Scientist: The target is a rhodanese domain-containing protein from Pseudomonadota. What is its binding site like?

Colleague: It takes in the end of a helix, the following loop, and nearby loops and strands. All structures and binding effects here are computed, not measured.

Scientist: The target sequence is: MGFKALLGRANTEIETISVDDAKDHLASKDVLFIDVRETQEVQNTGGLPGHVHVPRGFLEFIADPESPMHKPELSSGKRLVLYCASGGRSALAAKTLQDMGITDVCHIAGGYTAWVESGGPTE

The starting nanobody, numbered sequentially rather than by an antibody scheme, is: EVQLVESGGGLVQPGGSLTLSCAASGFTFSIYAMAWYRQAPGKKRELVAFIRDDGFKGYMDSVKGRFTISRDNAKNSVYLQMNSLRAEDTAVYYCAAYGDGRSRSSWGQGTLVTVSS

Modelled complex:
């Protein structure tokens, strides 16, 4: 099974929101933006205001409360809004979180690239 | 009932300044996040700035350094100080409140800002 098939499966099961919908969440304390890009990407471009950086390669270990790497923010009851550069990695990440039982999760269509093109705030 | 009333709009020359105000009622203002949006003719309404109840704030890139959002919880008010105004800042400006936290709950009716020589 290749990456297109994996993305196809993920996209049938996960919630995808638009950049405009994600902007409506910016001020919310009940939403947490999760940047799943690599560290260099975030250092080079910044991210969404108030984001928590969770590189895709560590996602399962950071999200699981039983892991010594766990970030408590991910188990706080907030809706998790994932993004990456263009939406591929975040779609797979959202599916992974759902499989782990973390169901109040969505990701941003078009990722950070679409966010910046729309003039979205960054930090 | 949530009510948001914007004021302070008007005609101003490029390079000028305005302060927008939004008076809020009908909810516990001190625990709500607030934002300013704007809508230019023929364009989508867009986020300009936001401020959470804990003071965390952010701005769209085109206004960063020129606009300042602030709030006064004693007066149930949010403000937008707009400096170095440009023609492209011309829009109807809307105050927004964020309710139970997942998305924006309410809009005001808007105040028109026109930047023209």
């Amino acid at each position: 099974m290749g990456f297109k098939a994996l993305l196809g499966r993920a996209n049938t099961e996960i919630e995808t929101i638009s950049v405009d919908d994600a902007k409506d969440h910016l001020a919310s304390k009940d939403v947490l933006f999760i940047d799943v890009r690599e560290t260099q990407e975030v250092q080079n471009t910044g991210g969404l205001p108030g984001h928590v950086h969770v590189p895709r390669g560590f996602l399962e270990f950071i999200a699981d409360p039983e892991s010594p790497m766990h970030k408590p923010e991910l188990s706080s009851g907030k809706r998790l809004v994932l993004y990456c550069a263009s939406g591929g990695r975040s779609a797979l990440a959202a599916k992974t979180l759902q499989d782990m039982g973390i169901t109040d999760v969505c990701h941003i269509a078009g990722g950070y690239t679409a966010w910046v093109e729309s003039g979205g705030p960054t930090e | 009932e949530v009510q948001l009333v914007e004021s302070g709009g008007g005609l101003v020359q490029p390079g000028g300044s305005l302060t927008l105000s939004c008076a809020a009622s009908g909810f516990t203002f001190s625990i709500y996040a607030m934002a300013w949006y704007r809508q230019a003719p023929g364009k989508k309404r867009e986020l300009v700035a936001f401020i959470r109840d804990d003071g965390f704030k952010g701005y769209m890139d085109s206004v960063k350094g020129r606009f300042t959002i602030s709030r006064d919880n004693a007066k149930n008010s949010v403000y937008l100080q707009m400096n170095s105004l440009r023609a492209e800042d011309t829009a109807v400006y809307y105050c927004a409140a964020y309710g139970d936290g997942r998305s924006r709950s309410s809009w005001g009716q808007g105040t028109l800002v026109t930047v023209s020589s």

Its CDR2 residue Asp53 forms a salt bridge with target Lys29. What does Asp53Tyr do?

Colleague: Predicted binding is much weaker than for the reference, meaning the best design so far. No reliable pose emerges, probably because a bulky, neutral ring cannot replace the charge pair.

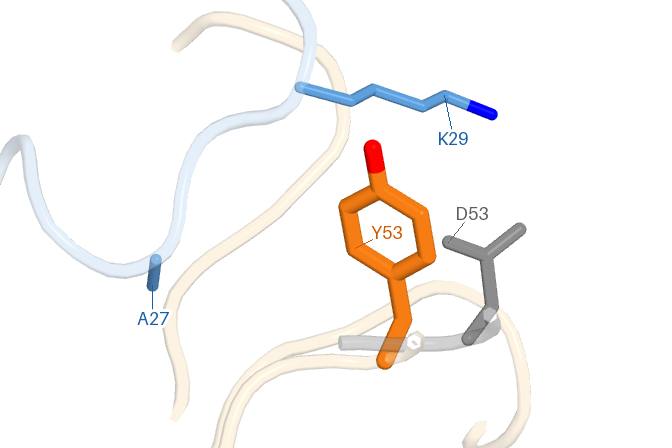
Asp53Tyr near target Ala27 and Lys29, with the old side chain gray, the new orange and target residues blue. Each close-up shows one of several predicted models, with close polar atoms joined by dashes; the description keeps to bonds found in a majority of the models.

Scientist: In CDR3, the Gly101 backbone hydrogen-bonds to target Ser28. What about Gly101Pro?

Colleague: The predicted effect is negative, and the pose is uncertain. Proline restricts the backbone and lacks an amide hydrogen, either of which could disturb this loop.

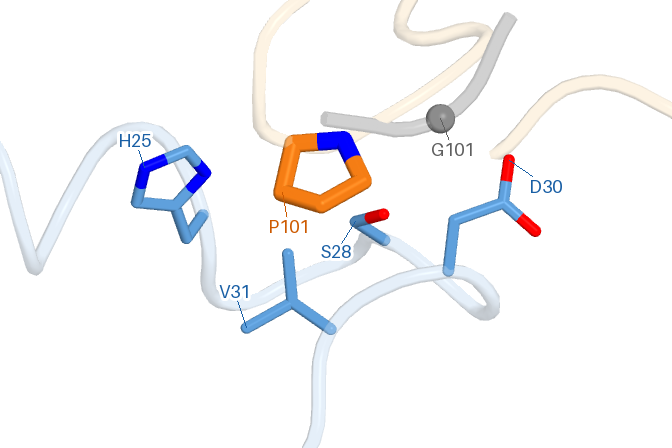
Gly101Pro laid onto the earlier pose, near target Ser28 and Asp30.

Scientist: Binder Phe56 rests against target Pro49 and Gly50. How does Phe56Leu + Gly101Tyr fare?

Colleague: The modelled interaction gets stronger, making this design the reference. Leu56 keeps target Pro49, while Tyr101 lies against target His25, Val31 and Arg79 and hydrogen-bonds to Asp104. Binder Met60 gains target Lys23, and binder Asp100 nears target Asp30. Binder Arg102 loses target His25 and Arg79, and binder Leu47 loses target Leu26. Tyrosine plausibly fills space that glycine left empty, but neither change can be credited alone.

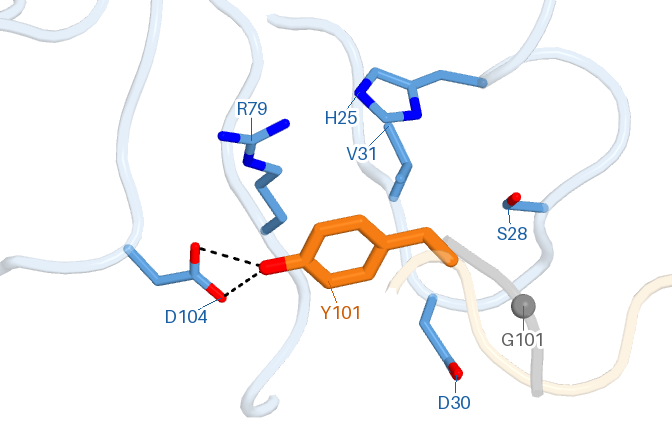
Gly101Tyr with target His25, Val31, Arg79 and Asp104.

Scientist: Tyr59 in CDR2 only grazes target Pro121. And Tyr59Phe?

Colleague: The predicted effect is neutral, so the reference stays. Phenylalanine grazes the same proline, suggesting the hydroxyl contributes little.

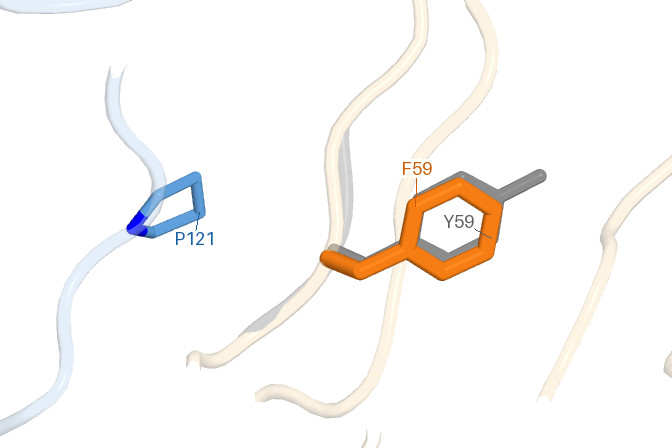
Tyr59Phe beside target Pro121.

Scientist: What about Leu56Ile, where CDR2 meets target Pro49?

Colleague: It is strongly disfavored by the calculation, with no dependable pose. Isoleucine branches closer to the backbone, so shape may matter here as well as hydrophobicity.

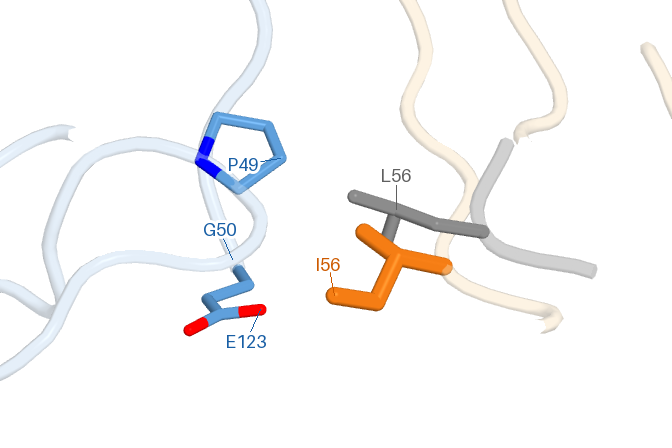
Leu56Ile near target Pro49, Gly50 and Glu123.

Scientist: Ile31 in CDR1 brushes target Lys29. What happens with Ile31Ala?

Colleague: Predicted binding is about the same, and the change is not kept. The Ala31 backbone hydrogen-bonds to that lysine, without evident net benefit.

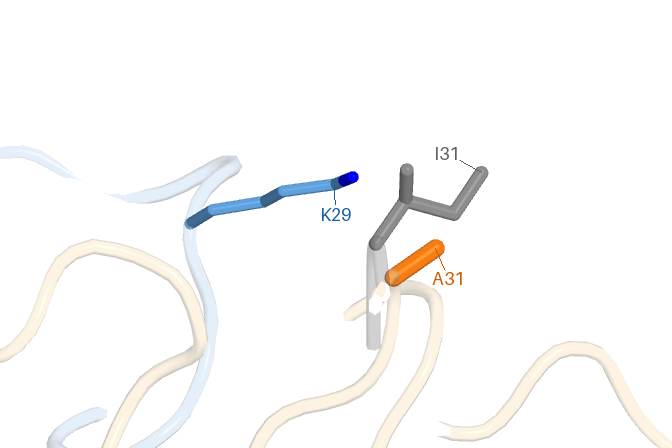
Ile31Ala beside target Lys29.

Scientist: Arg52 in CDR2 lightly touches target Leu26, Ala27, Ser28 and Val31. How does Arg52Thr do?

Colleague: The modelled interaction gets much weaker, and the binder has no convincing placement. Those light contacts hardly explain so large a loss, though threonine may lack the necessary reach.

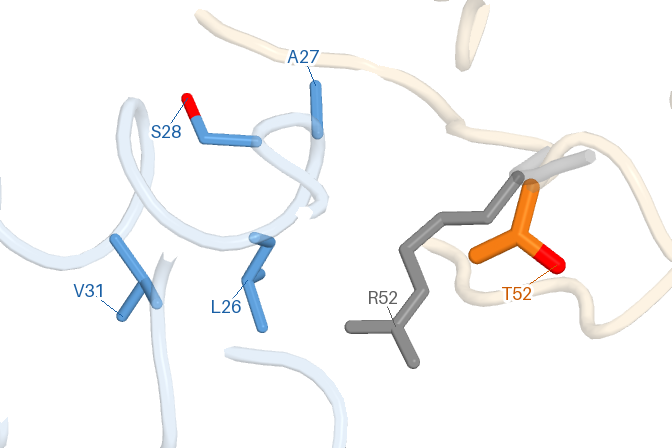
Arg52Thr laid onto the earlier pose, near target Leu26, Ala27 and Ser28.

Scientist: And Arg52Leu, facing those same residues?

Colleague: The predicted effect is strongly negative, again without a trustworthy pose. Both replacements suggest that arginine's length or its charged, hydrogen-bonding tip matters.

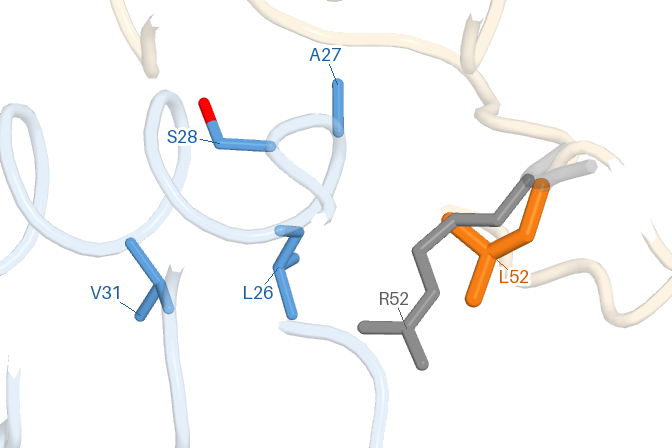
Arg52Leu laid onto the earlier pose, near target Leu26, Ala27 and Ser28.

Scientist: Asp100 in CDR3 sits near target Asp30, which is also negatively charged. What does Asp100Lys give?

Colleague: Predicted binding is far weaker, and the pose is unresolved. Simple charge pairing would suggest the opposite, so the contacts don't explain it. Perhaps aspartate supports the loop's shape.

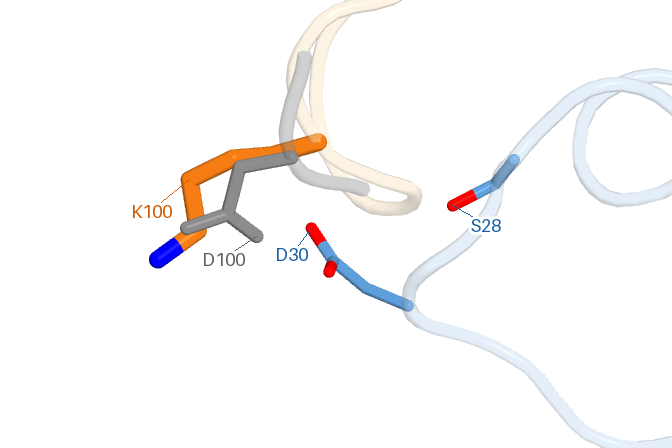
Asp100Lys near target Ser28 and Asp30.

Scientist: Ala35 in CDR1 has no consistent target contact. What about Ala35Phe?

Colleague: The calculation disfavors it. The ring reaches target Ala27, but the binder shifts. It gains contacts with target Ser28, Lys29 and Pro121, while binder Tyr37 loses its hydrogen bond to target Asp24 and binder Met60 leaves target Lys23 and Gly119. The added bulk seems to displace these framework contacts.

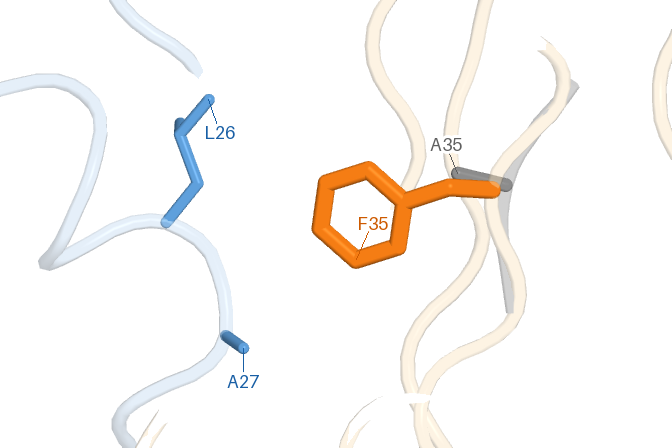
Ala35Phe near target Leu26 and Ala27, with the old binder laid onto the new pose.

Scientist: Back at the light contact with target Lys29, how does Ile31Val compare?

Colleague: The modelled interaction is essentially unchanged, so Ile31 stays. The Val31 backbone hydrogen-bonds to the lysine, and binder Leu56 picks up target Gly50. Side-chain size seems unimportant at 31, within the range tried.

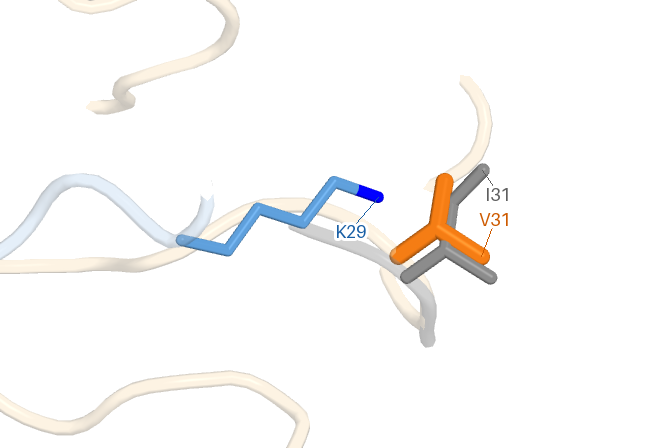
Ile31Val beside target Lys29.

Scientist: Binder Leu56 leans on target Pro49. What follows from Leu56Arg?

Colleague: Predicted binding is much weaker, with no clear pose. A long, charged side chain probably fits poorly against proline's nonpolar ring, even with target Glu123 nearby.

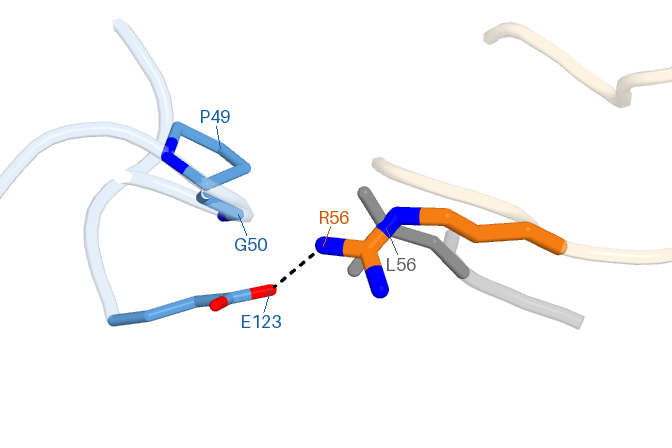
Leu56Arg near target Pro49, Gly50 and Glu123.

Scientist: Ala33 in CDR1 sits against target Ala27. And Ala33Val?

Colleague: That design is heavily disfavored by the calculation and cannot be placed reliably. The surfaces probably approach too closely to admit valine's extra methyl groups.

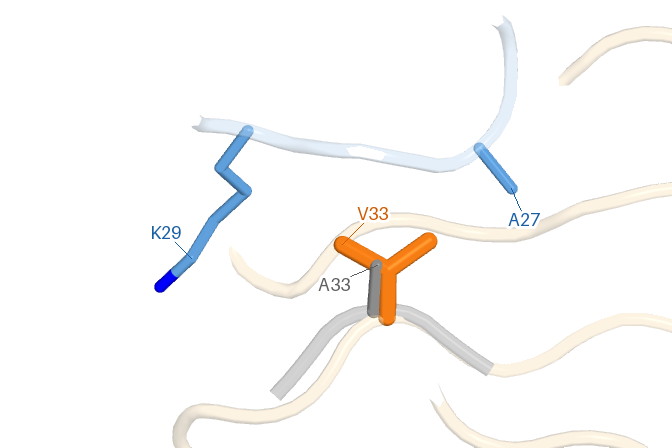
Ala33Val near target Ala27 and Lys29.

Scientist: Tyr98 in CDR3 also contacts target Ala27. What does Tyr98Lys do?

Colleague: Predicted binding is much stronger, and this becomes the reference. Lys98 lies against target Ser28, binder Leu56 gains target Gly50, and binder Met60 loses target Gly120. A slim, flexible chain may fit better than a ring. Its charge might also suit the nearby acidic residues, although no new salt bridge appears.

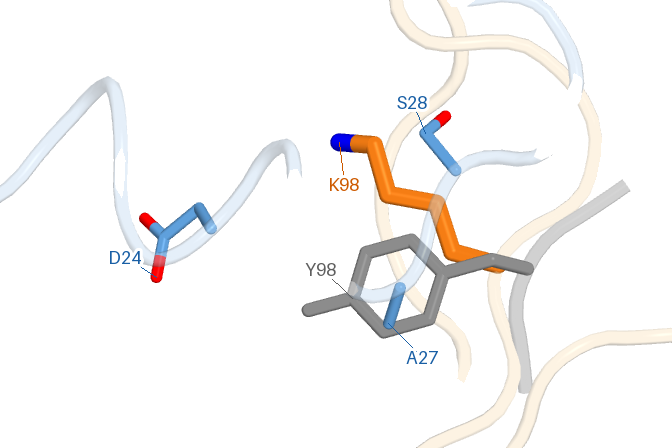
Tyr98Lys near target Asp24, Ala27 and Ser28.

Scientist: Binder Gly58 skims target Pro121. Binder Tyr101 now contacts target His25, Asp30, Val31, Arg79 and Asp104, hydrogen-bonding to both aspartates. What about Gly58Leu + Tyr101Lys?

Colleague: The modelled interaction gets far weaker, leaving no credible pose. Losing the ring's broad contact could be responsible, as could crowding at 58, and this design cannot separate them.

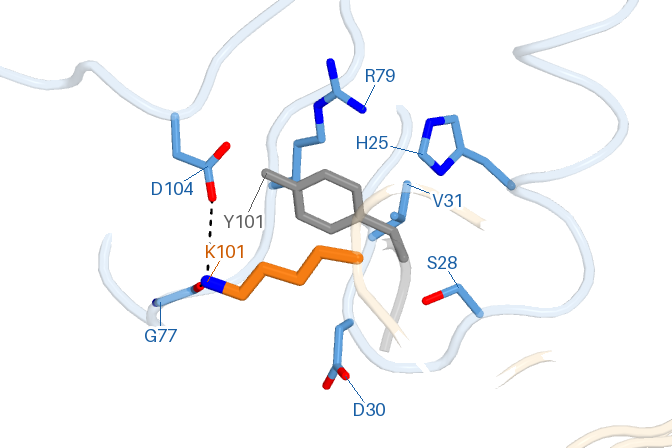
Tyr101Lys near target His25, Asp30, Val31, Arg79 and Asp104.

Scientist: How does Ala33Gly fare, at the CDR1 contact with target Ala27?

Colleague: The predicted effect is positive, and the change joins the reference. Gly33 only brushes that alanine, while binder Arg52 gains a hydrogen bond to the backbone of target Leu26. Removing the methyl may let neighbors settle, consistent with the crowding inferred for valine.

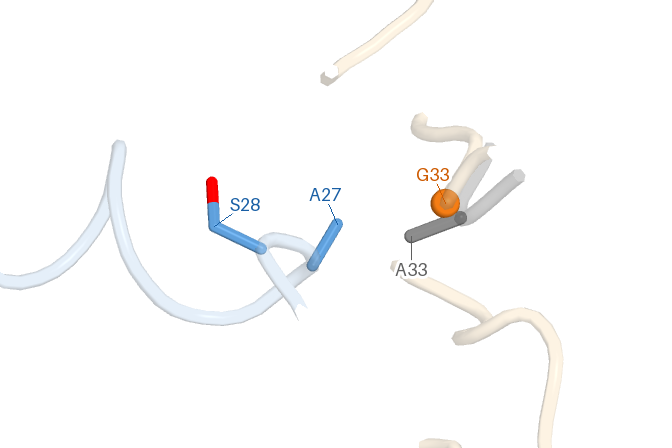
Ala33Gly near target Ala27 and Ser28.

Scientist: Which design is best overall?

Colleague: The one carrying Ala33Gly + Phe56Leu + Tyr98Lys + Gly101Tyr. Its predicted binding is much stronger than the starting nanobody's, and its interface is modelled with confidence.

Its sequence is: EVQLVESGGGLVQPGGSLTLSCAASGFTFSIYGMAWYRQAPGKKRELVAFIRDDGLKGYMDSVKGRFTISRDNAKNSVYLQMNSLRAEDTAVYYCAAKGDYRSRSSWGQGTLVTVSS

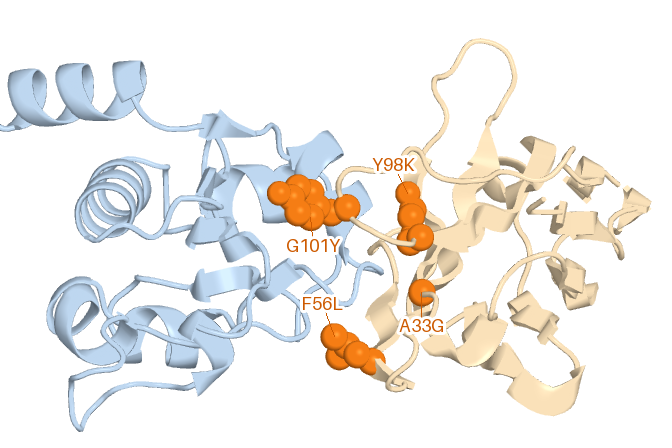
The final complex, with the target pale blue, the binder pale orange and changed side chains as orange spheres.

Scientist: So what does this target want from a binder?

Colleague: Around target Ala27, the predictions favor a binder that leaves room: glycine at 33, a small residue at 35 and flexible lysine at 98. In CDR2, they favor Arg52 reaching the target backbone, Asp53 beside target Lys29 and Leu56 against target Pro49. Binder Tyr101 offers a broad ring and a hydrogen bond to target Asp104, though its contribution is never isolated.

Unchanged binder residues carry the rest of the modelled interface. Phe50 covers target Leu26, Ala27, Pro49 and Pro121, and Tyr37 hydrogen-bonds to target Asp24. Lys44 and Arg102 form salt bridges with target Asp20 and Asp104 respectively, while binder Met60 and Asp61 meet target Gly119.

Binder positions 31 and 59 tolerate the changes tried. The predictions argue against added bulk at 33 or 35, isoleucine or arginine at 56, proline at 101, shortening Arg52, putting tyrosine at 53, or swapping Asp100 for lysine merely because a like charge lies nearby.